Mutating a minibinder against a Methanocella protein

Our target is a putative response regulator from Methanocella, possibly a single domain of it.

Here is the target sequence: MRRDTIGIVEDEPEVADLYKTVFTACGMSISFVAADGLEAIESFKASDPKPFIIIMDHRMPVMMGVDAMKEMLKLNSGTKYVIVSADSSIRDEAIGAGASMFLEKPIQLKQLRSCVDTLLRQ

And here is the starting design, a minibinder of 67 residues: GEEEDEEEREESREEDARIVRTLFREIAEAFEDIIEFASSGGDEEEIARAFRKLAIFMRQFLEFLAD

Every structure and binding outcome you will meet is a computer prediction, and none is measured.

We begin with F57L. The binder's F57, on its second helix, lies against D17, L18 and T21 of the target. Introduce F57L and what you get is a steep decline in predicted binding. The model can no longer place the binder with confidence. Leucine is still hydrophobic, so I infer that this patch needs the breadth of the aromatic ring. We keep the starting design.

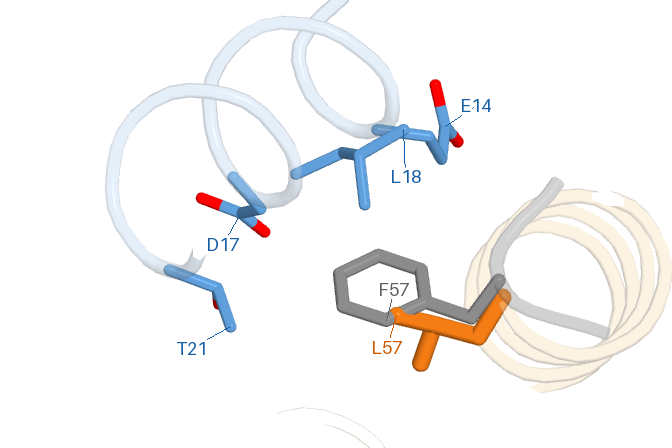
F57L beside target residues E14, D17, L18 and T21, with the old side chain gray, the new one orange and the target's residues blue. These views use one predicted model apiece and draw its polar contacts as dashes; a bond that most other predictions lack is treated as absent in the text.

Round two is D67N, at the binder's very end, where D67 leans on the target's K110 and forms a salt bridge with it. The way I see it, D67N is a non-event for predicted binding. The neutral N67 still rests on K110, and a backbone hydrogen bond takes the place of the salt bridge. The charge seems dispensable, and the mutation is not kept.

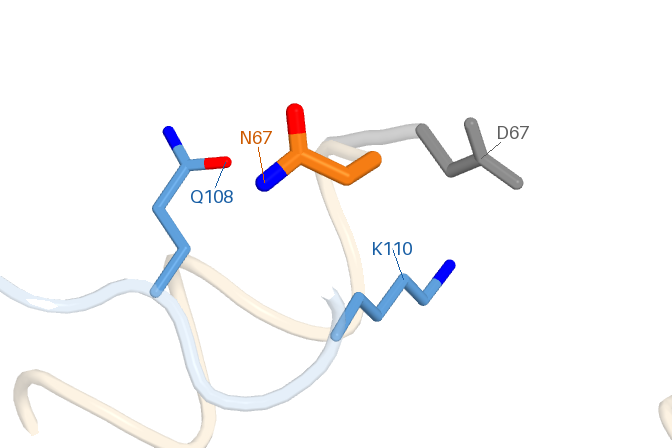
D67N with the target's Q108 and K110.

Next comes K53E, in the second helix, where the lysine only grazes the target's E14. K53E on the binder: predicted binding far down vs. the running best. No reliable binding arrangement emerges. A likely reason is that we have put a negative charge next to an acidic stretch of the target, so even a light contact can be sensitive. K53 stays.

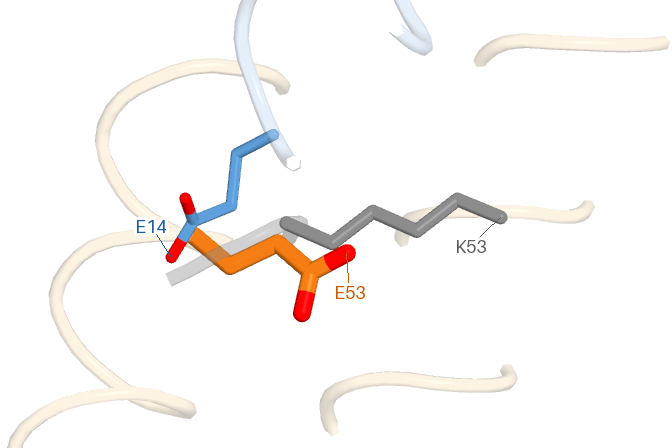
K53E with the target's E14.

Round four tries Q60H. The binder's Q60 sits against the target's L18 and L109 and hydrogen bonds to the backbone of I107. It is the Q60H variant whose binding we assess here, and that binding is predicted to be stronger than that of the running best. H60 keeps both leucines but gives up the hydrogen bond. Perhaps a flat ring fits this hydrophobic surface well enough to outweigh the loss. This variant becomes the running best.

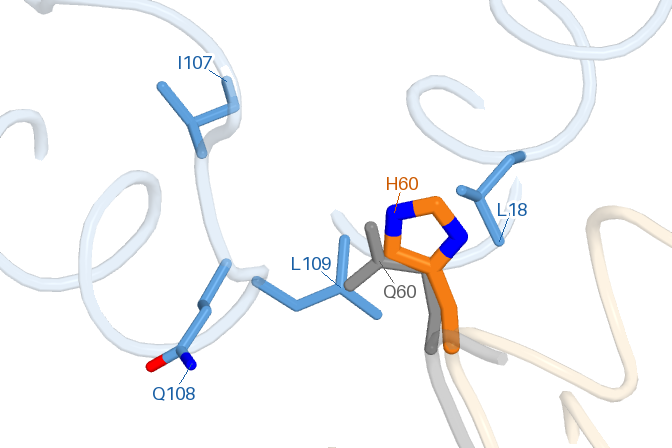
Q60H among target residues L18, I107, Q108 and L109.

On that background we try D67N again, with D67 now resting on the target's K110 without a salt bridge. When D67N is introduced into the running best, predicted binding holds steady. N67 stays against K110 and adds the backbone hydrogen bond, while the binder's E15 settles against the target's R113. Those extra contacts bring no clear benefit, so we leave the mutation behind.

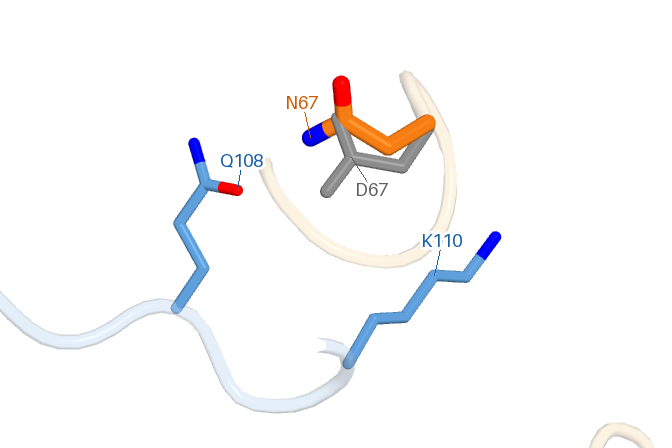
D67N near Q108 and K110 of the target.

Round six combines T22R, K53R and D67Y. T22, on the binder's first helix, touches the target's T21, while K53 brushes E14 and D67 lies on K110. Introduce all three and what you get is a decline in predicted binding. R22 hydrogen bonds to the target's T24 and touches A25, R53 meets E14 and forms a salt bridge with D17, and Y67 stays on K110. But the binder's I19 loses the target's C26. The new polar contacts may come at the cost of a close hydrophobic fit, though we can't single out a mutation. None is kept.

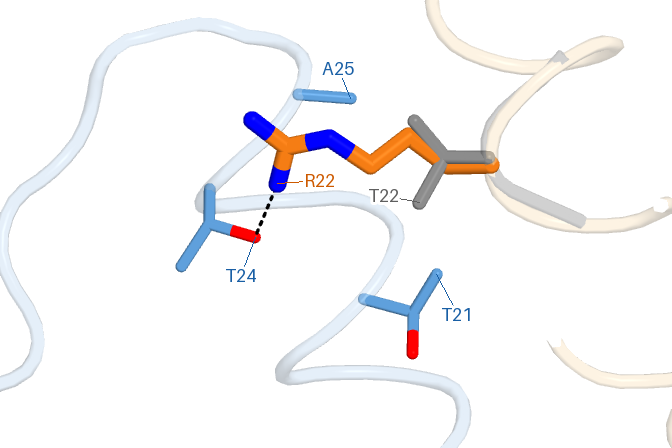
T22R with target residues T21, T24 and A25.

Now take D16Y, R18F and D67V together. In the first helix, D16 forms a salt bridge with the target's R113 and R18 hydrogen bonds to the backbone of A25, while at the tail D67 touches K110. The way I see it, this trio is a heavy loss for predicted binding. The model finds no convincing way to seat the binder. The ring replacements plausibly cost the first helix its polar anchors, but the blame can't be divided, and we drop the set.

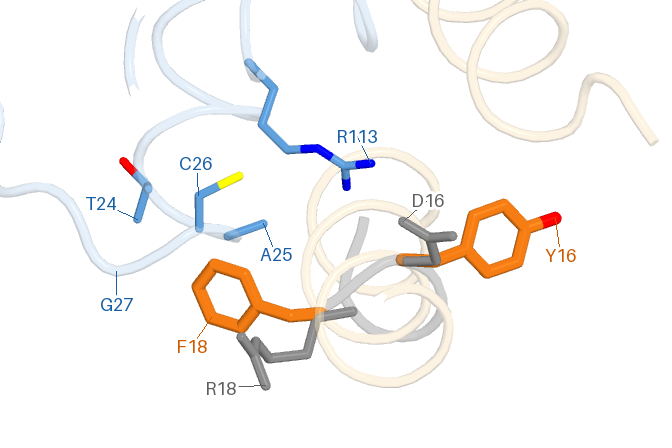
R18F and D16Y, with the variant laid onto the earlier design's pose, near target residues T24, A25, C26, G27 and R113.

Round eight brings E15Y, R52F and K53E. The binder's E15 touches the target's C26 and pairs with R113, R52 lies along the target's E14 in a salt bridge, and K53 grazes that same glutamate. These three on the binder: predicted binding sharply down vs. the running best. The binder's placement becomes uncertain. Partners for both R113 and E14 are removed, but K53E did similar damage alone, so we learn little about the other two mutations. The running best stands.

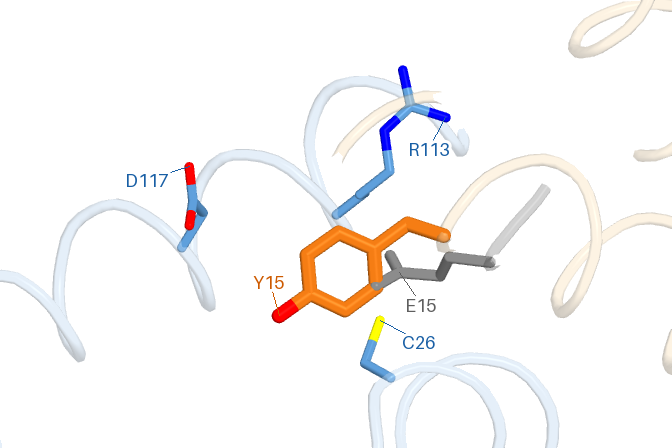
E15Y with target residues C26, R113 and D117.

Next are R49N, R52S and F57L, all in the second helix. R49 just reaches the target's E14, R52 forms its salt bridge there, and F57 covers D17, L18 and T21. We assess this triple variant, and its predicted binding is much weaker than that of the running best. Again there is no trustworthy complex to inspect. Losing positive charge near E14 may hurt, but F57L could account for the result by itself. We carry none of them forward.

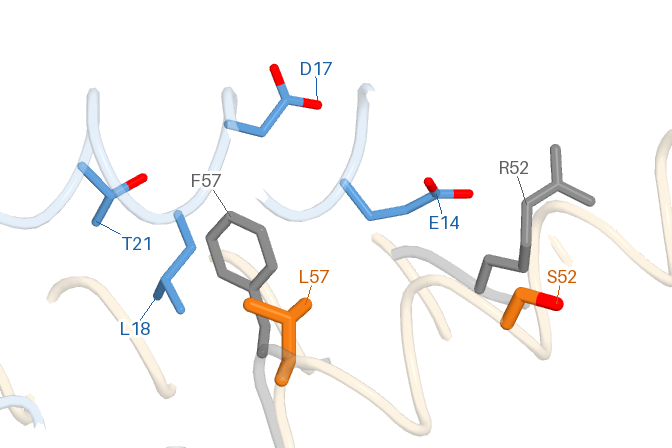
F57L and R52S near the target's E14, D17, L18 and T21.

Round ten is D16L, which replaces an aspartate paired with the target's R113. When D16L is introduced into the running best, predicted binding declines steeply. The model loses confidence in where the binder sits. Leucine can't answer the arginine's charge, and since this is a lone mutation, it is our best evidence that the salt bridge matters. It also fits the earlier loss that included D16Y. D16 stays.

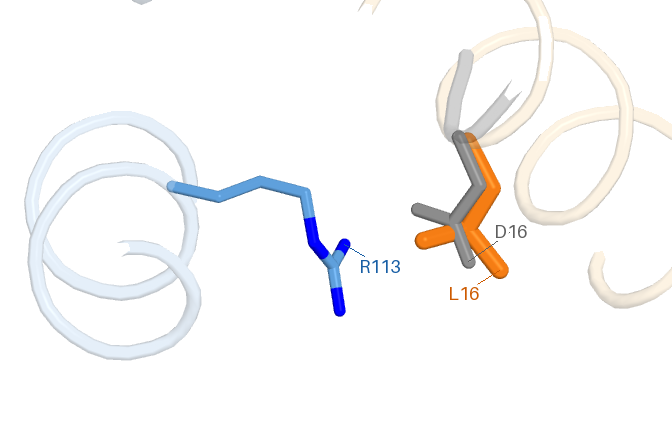
D16L with the target's R113.

We turn to F61L, in the second helix, where the phenylalanine has no lasting contact with the target. Introduce F61L and what you get is no real shift in predicted binding. L61 makes no steady contact either. The same swap that was so costly at position 57 is tolerated here, presumably because this ring isn't covering target surface. It is not adopted.

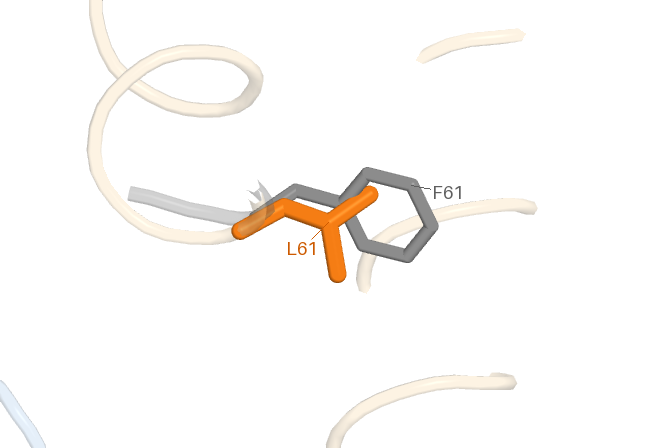
F61L, with no target residue close enough to draw.

Round twelve is K53P, at the lysine that brushes the target's E14. The way I see it, K53P is a major loss for predicted binding. No dependable docking remains. Proline removes the positive charge and also tends to disrupt a helix, and either could be responsible. Of the replacements tried here, only arginine, in a triple variant, leaves the complex well defined, which suggests a preference for a basic residue. We keep K53.

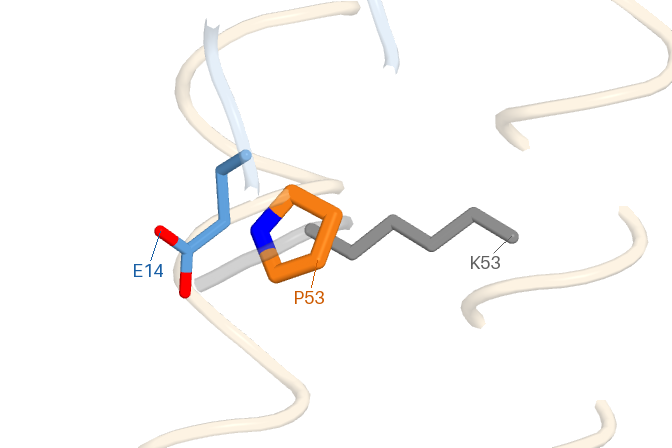
K53P beside the target's E14.

Then comes T22A, where the binder's threonine presses on the target's T21. T22A on the binder: predicted binding far up vs. the running best. A22 only skims T21 and A25, but the binder's I19 now reaches the target's V22, and the binder's E26 comes against T21. My reading is that a small, helix-friendly side chain lets its neighbors settle onto the target. That would fit the decline with the bulky R22, although other mutations accompanied it. T22A joins Q60H in the running best.

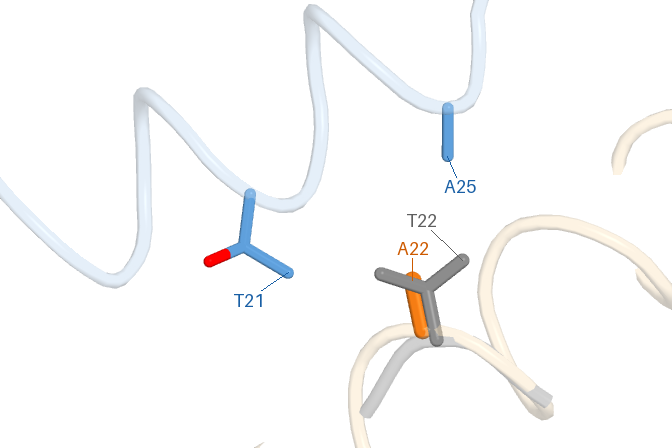
T22A with the target's T21 and A25.

Round fourteen is F64K, late in the second helix, where the ring lies on the target's K110. Here we assess the F64K variant, and its predicted binding is far weaker than that of the running best. K64 ends up near the target's R113, positive against positive. The binder's I19 loses V22 and its D67 loses K110. Elsewhere, its S12 gains a hydrogen bond to R113, I19 meets A25 and I56 meets L18, without making up the difference. Repulsion and the missing ring probably both contribute, and F64 stays.

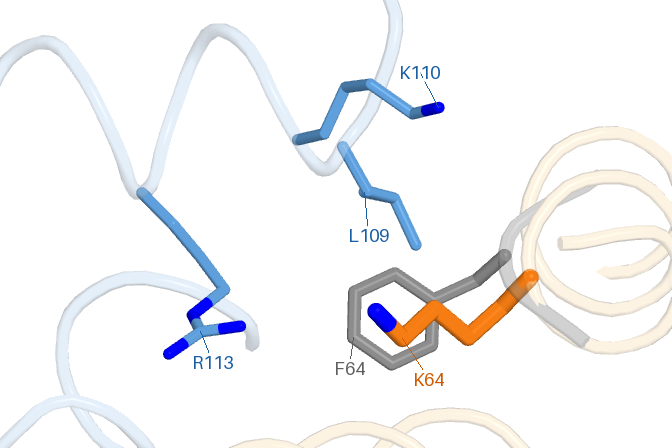
F64K among target residues L109, K110 and R113.

Now we combine S12Q, R59V and D67N. S12, in the binder's first helix, barely reaches the target's R113, R59 in the second has no steady partner, and D67 rests on K110. When these are introduced into the running best, predicted binding improves. Q12 still only brushes R113, V59 has no steady contact, and N67 makes a backbone hydrogen bond to K110. The contacts don't really explain the gain, since D67N formed that bond in earlier backgrounds without helping. The credit belongs to the set, and all three go forward.

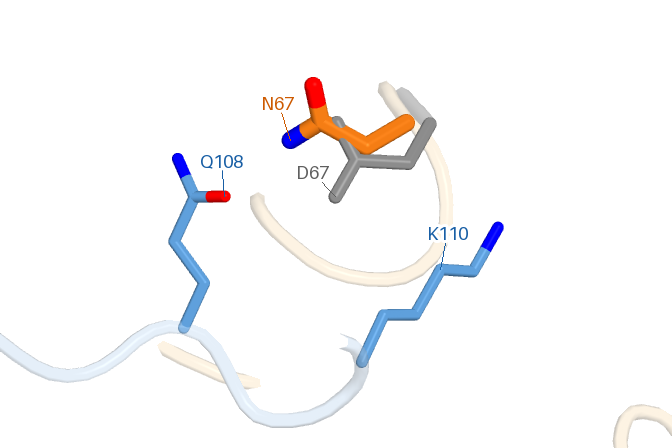
D67N alongside the target's Q108 and K110.

Round sixteen tries F37Y, at a first-helix position with no regular contact with the target. Introduce F37Y and what you get is essentially unchanged predicted binding. Y37 also finds no partner, so the added hydroxyl seems to have nothing to offer the interface. We stay with F37.

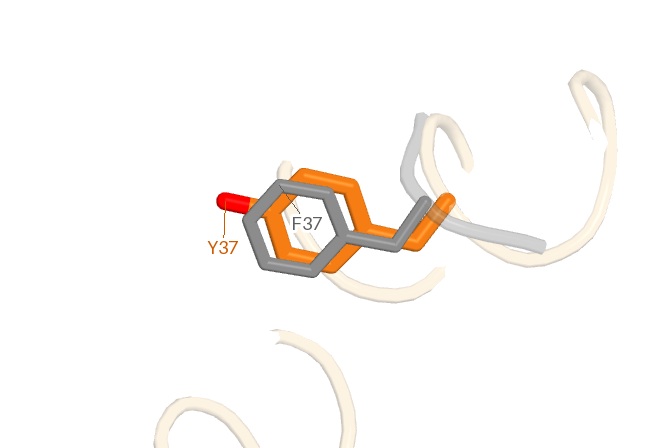
F37Y, with no target residue near enough to be shown.

Next is D5S, near the start of the binder, where the aspartate makes no persistent contact with the target. The way I see it, D5S is a non-event for predicted binding. S5 makes none either. Unlike D16, this acid has no partner to lose, which probably explains the tolerance. The running best is unchanged.

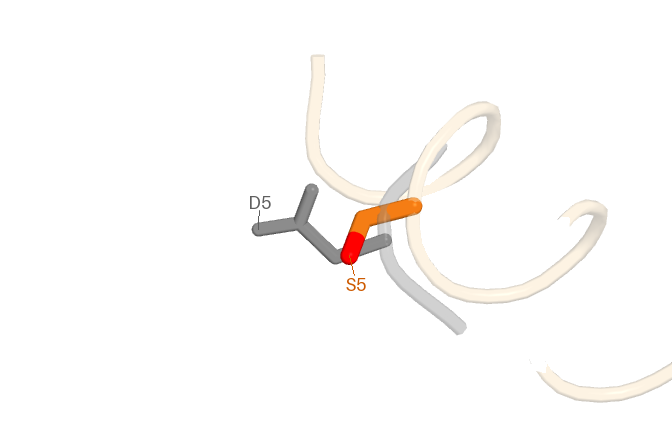
D5S, with no target residue within drawing range.

Round eighteen is G42A, in the loop between the binder's helices, where the glycine has no steady hold on the target. G42A on the binder: predicted binding flat vs. the running best. A42 doesn't engage the target either, and the loop appears to accommodate the added methyl group. We don't keep it.

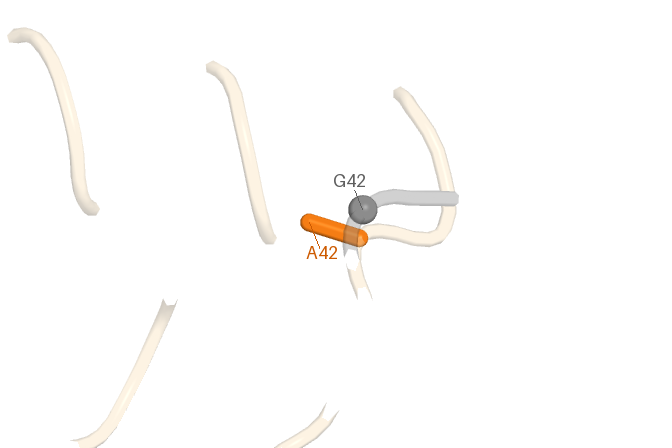
G42A, with no target residue close enough to appear.

So the overall best is the design from round fifteen, carrying S12Q, T22A, R59V, Q60H and D67N. It is predicted to bind far better than the starting design, and the model is confident about its interface.

Here is its sequence: GEEEDEEEREEQREEDARIVRALFREIAEAFEDIIEFASSGGDEEEIARAFRKLAIFMVHFLEFLAN

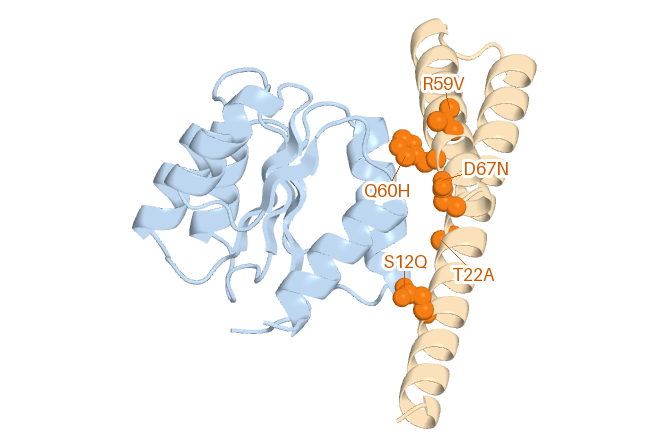
The whole final complex, with the target pale blue, the binder pale orange and the side chains that differ from the start as orange spheres.

What, then, does this target want? The predictions favor a hydrophobic center, with the binder's aromatic F57 over the target's D17, L18 and T21, its H60 against L18 and L109, and its F64 against L109 and K110. On the first helix they favor a small residue at 22, apparently leaving room for I19 to lie on the target's V22 and C26.

Around that center, they favor complementary charges. The binder's acidic E15 and D16 face the target's R113, and its basic R52 and K53 sit toward the target's E14, where I56 also packs. D16 and K53 have the most direct support, from single mutations. The final model also pairs the binder's E8 with R121, hydrogen bonds its R18 to the backbone of A25, and leaves its E15 close to the like-charged D117. At the tail, either aspartate or asparagine serves beside K110.

What the predictions say to avoid is shrinking F57 to leucine, taking the acid away from 16, putting glutamate or proline at 53, or bringing a positive charge to 64. And they don't reward contacts for their own sake: the clearest single gains come from giving up a hydrogen bond at 60 and trimming a side chain at 22.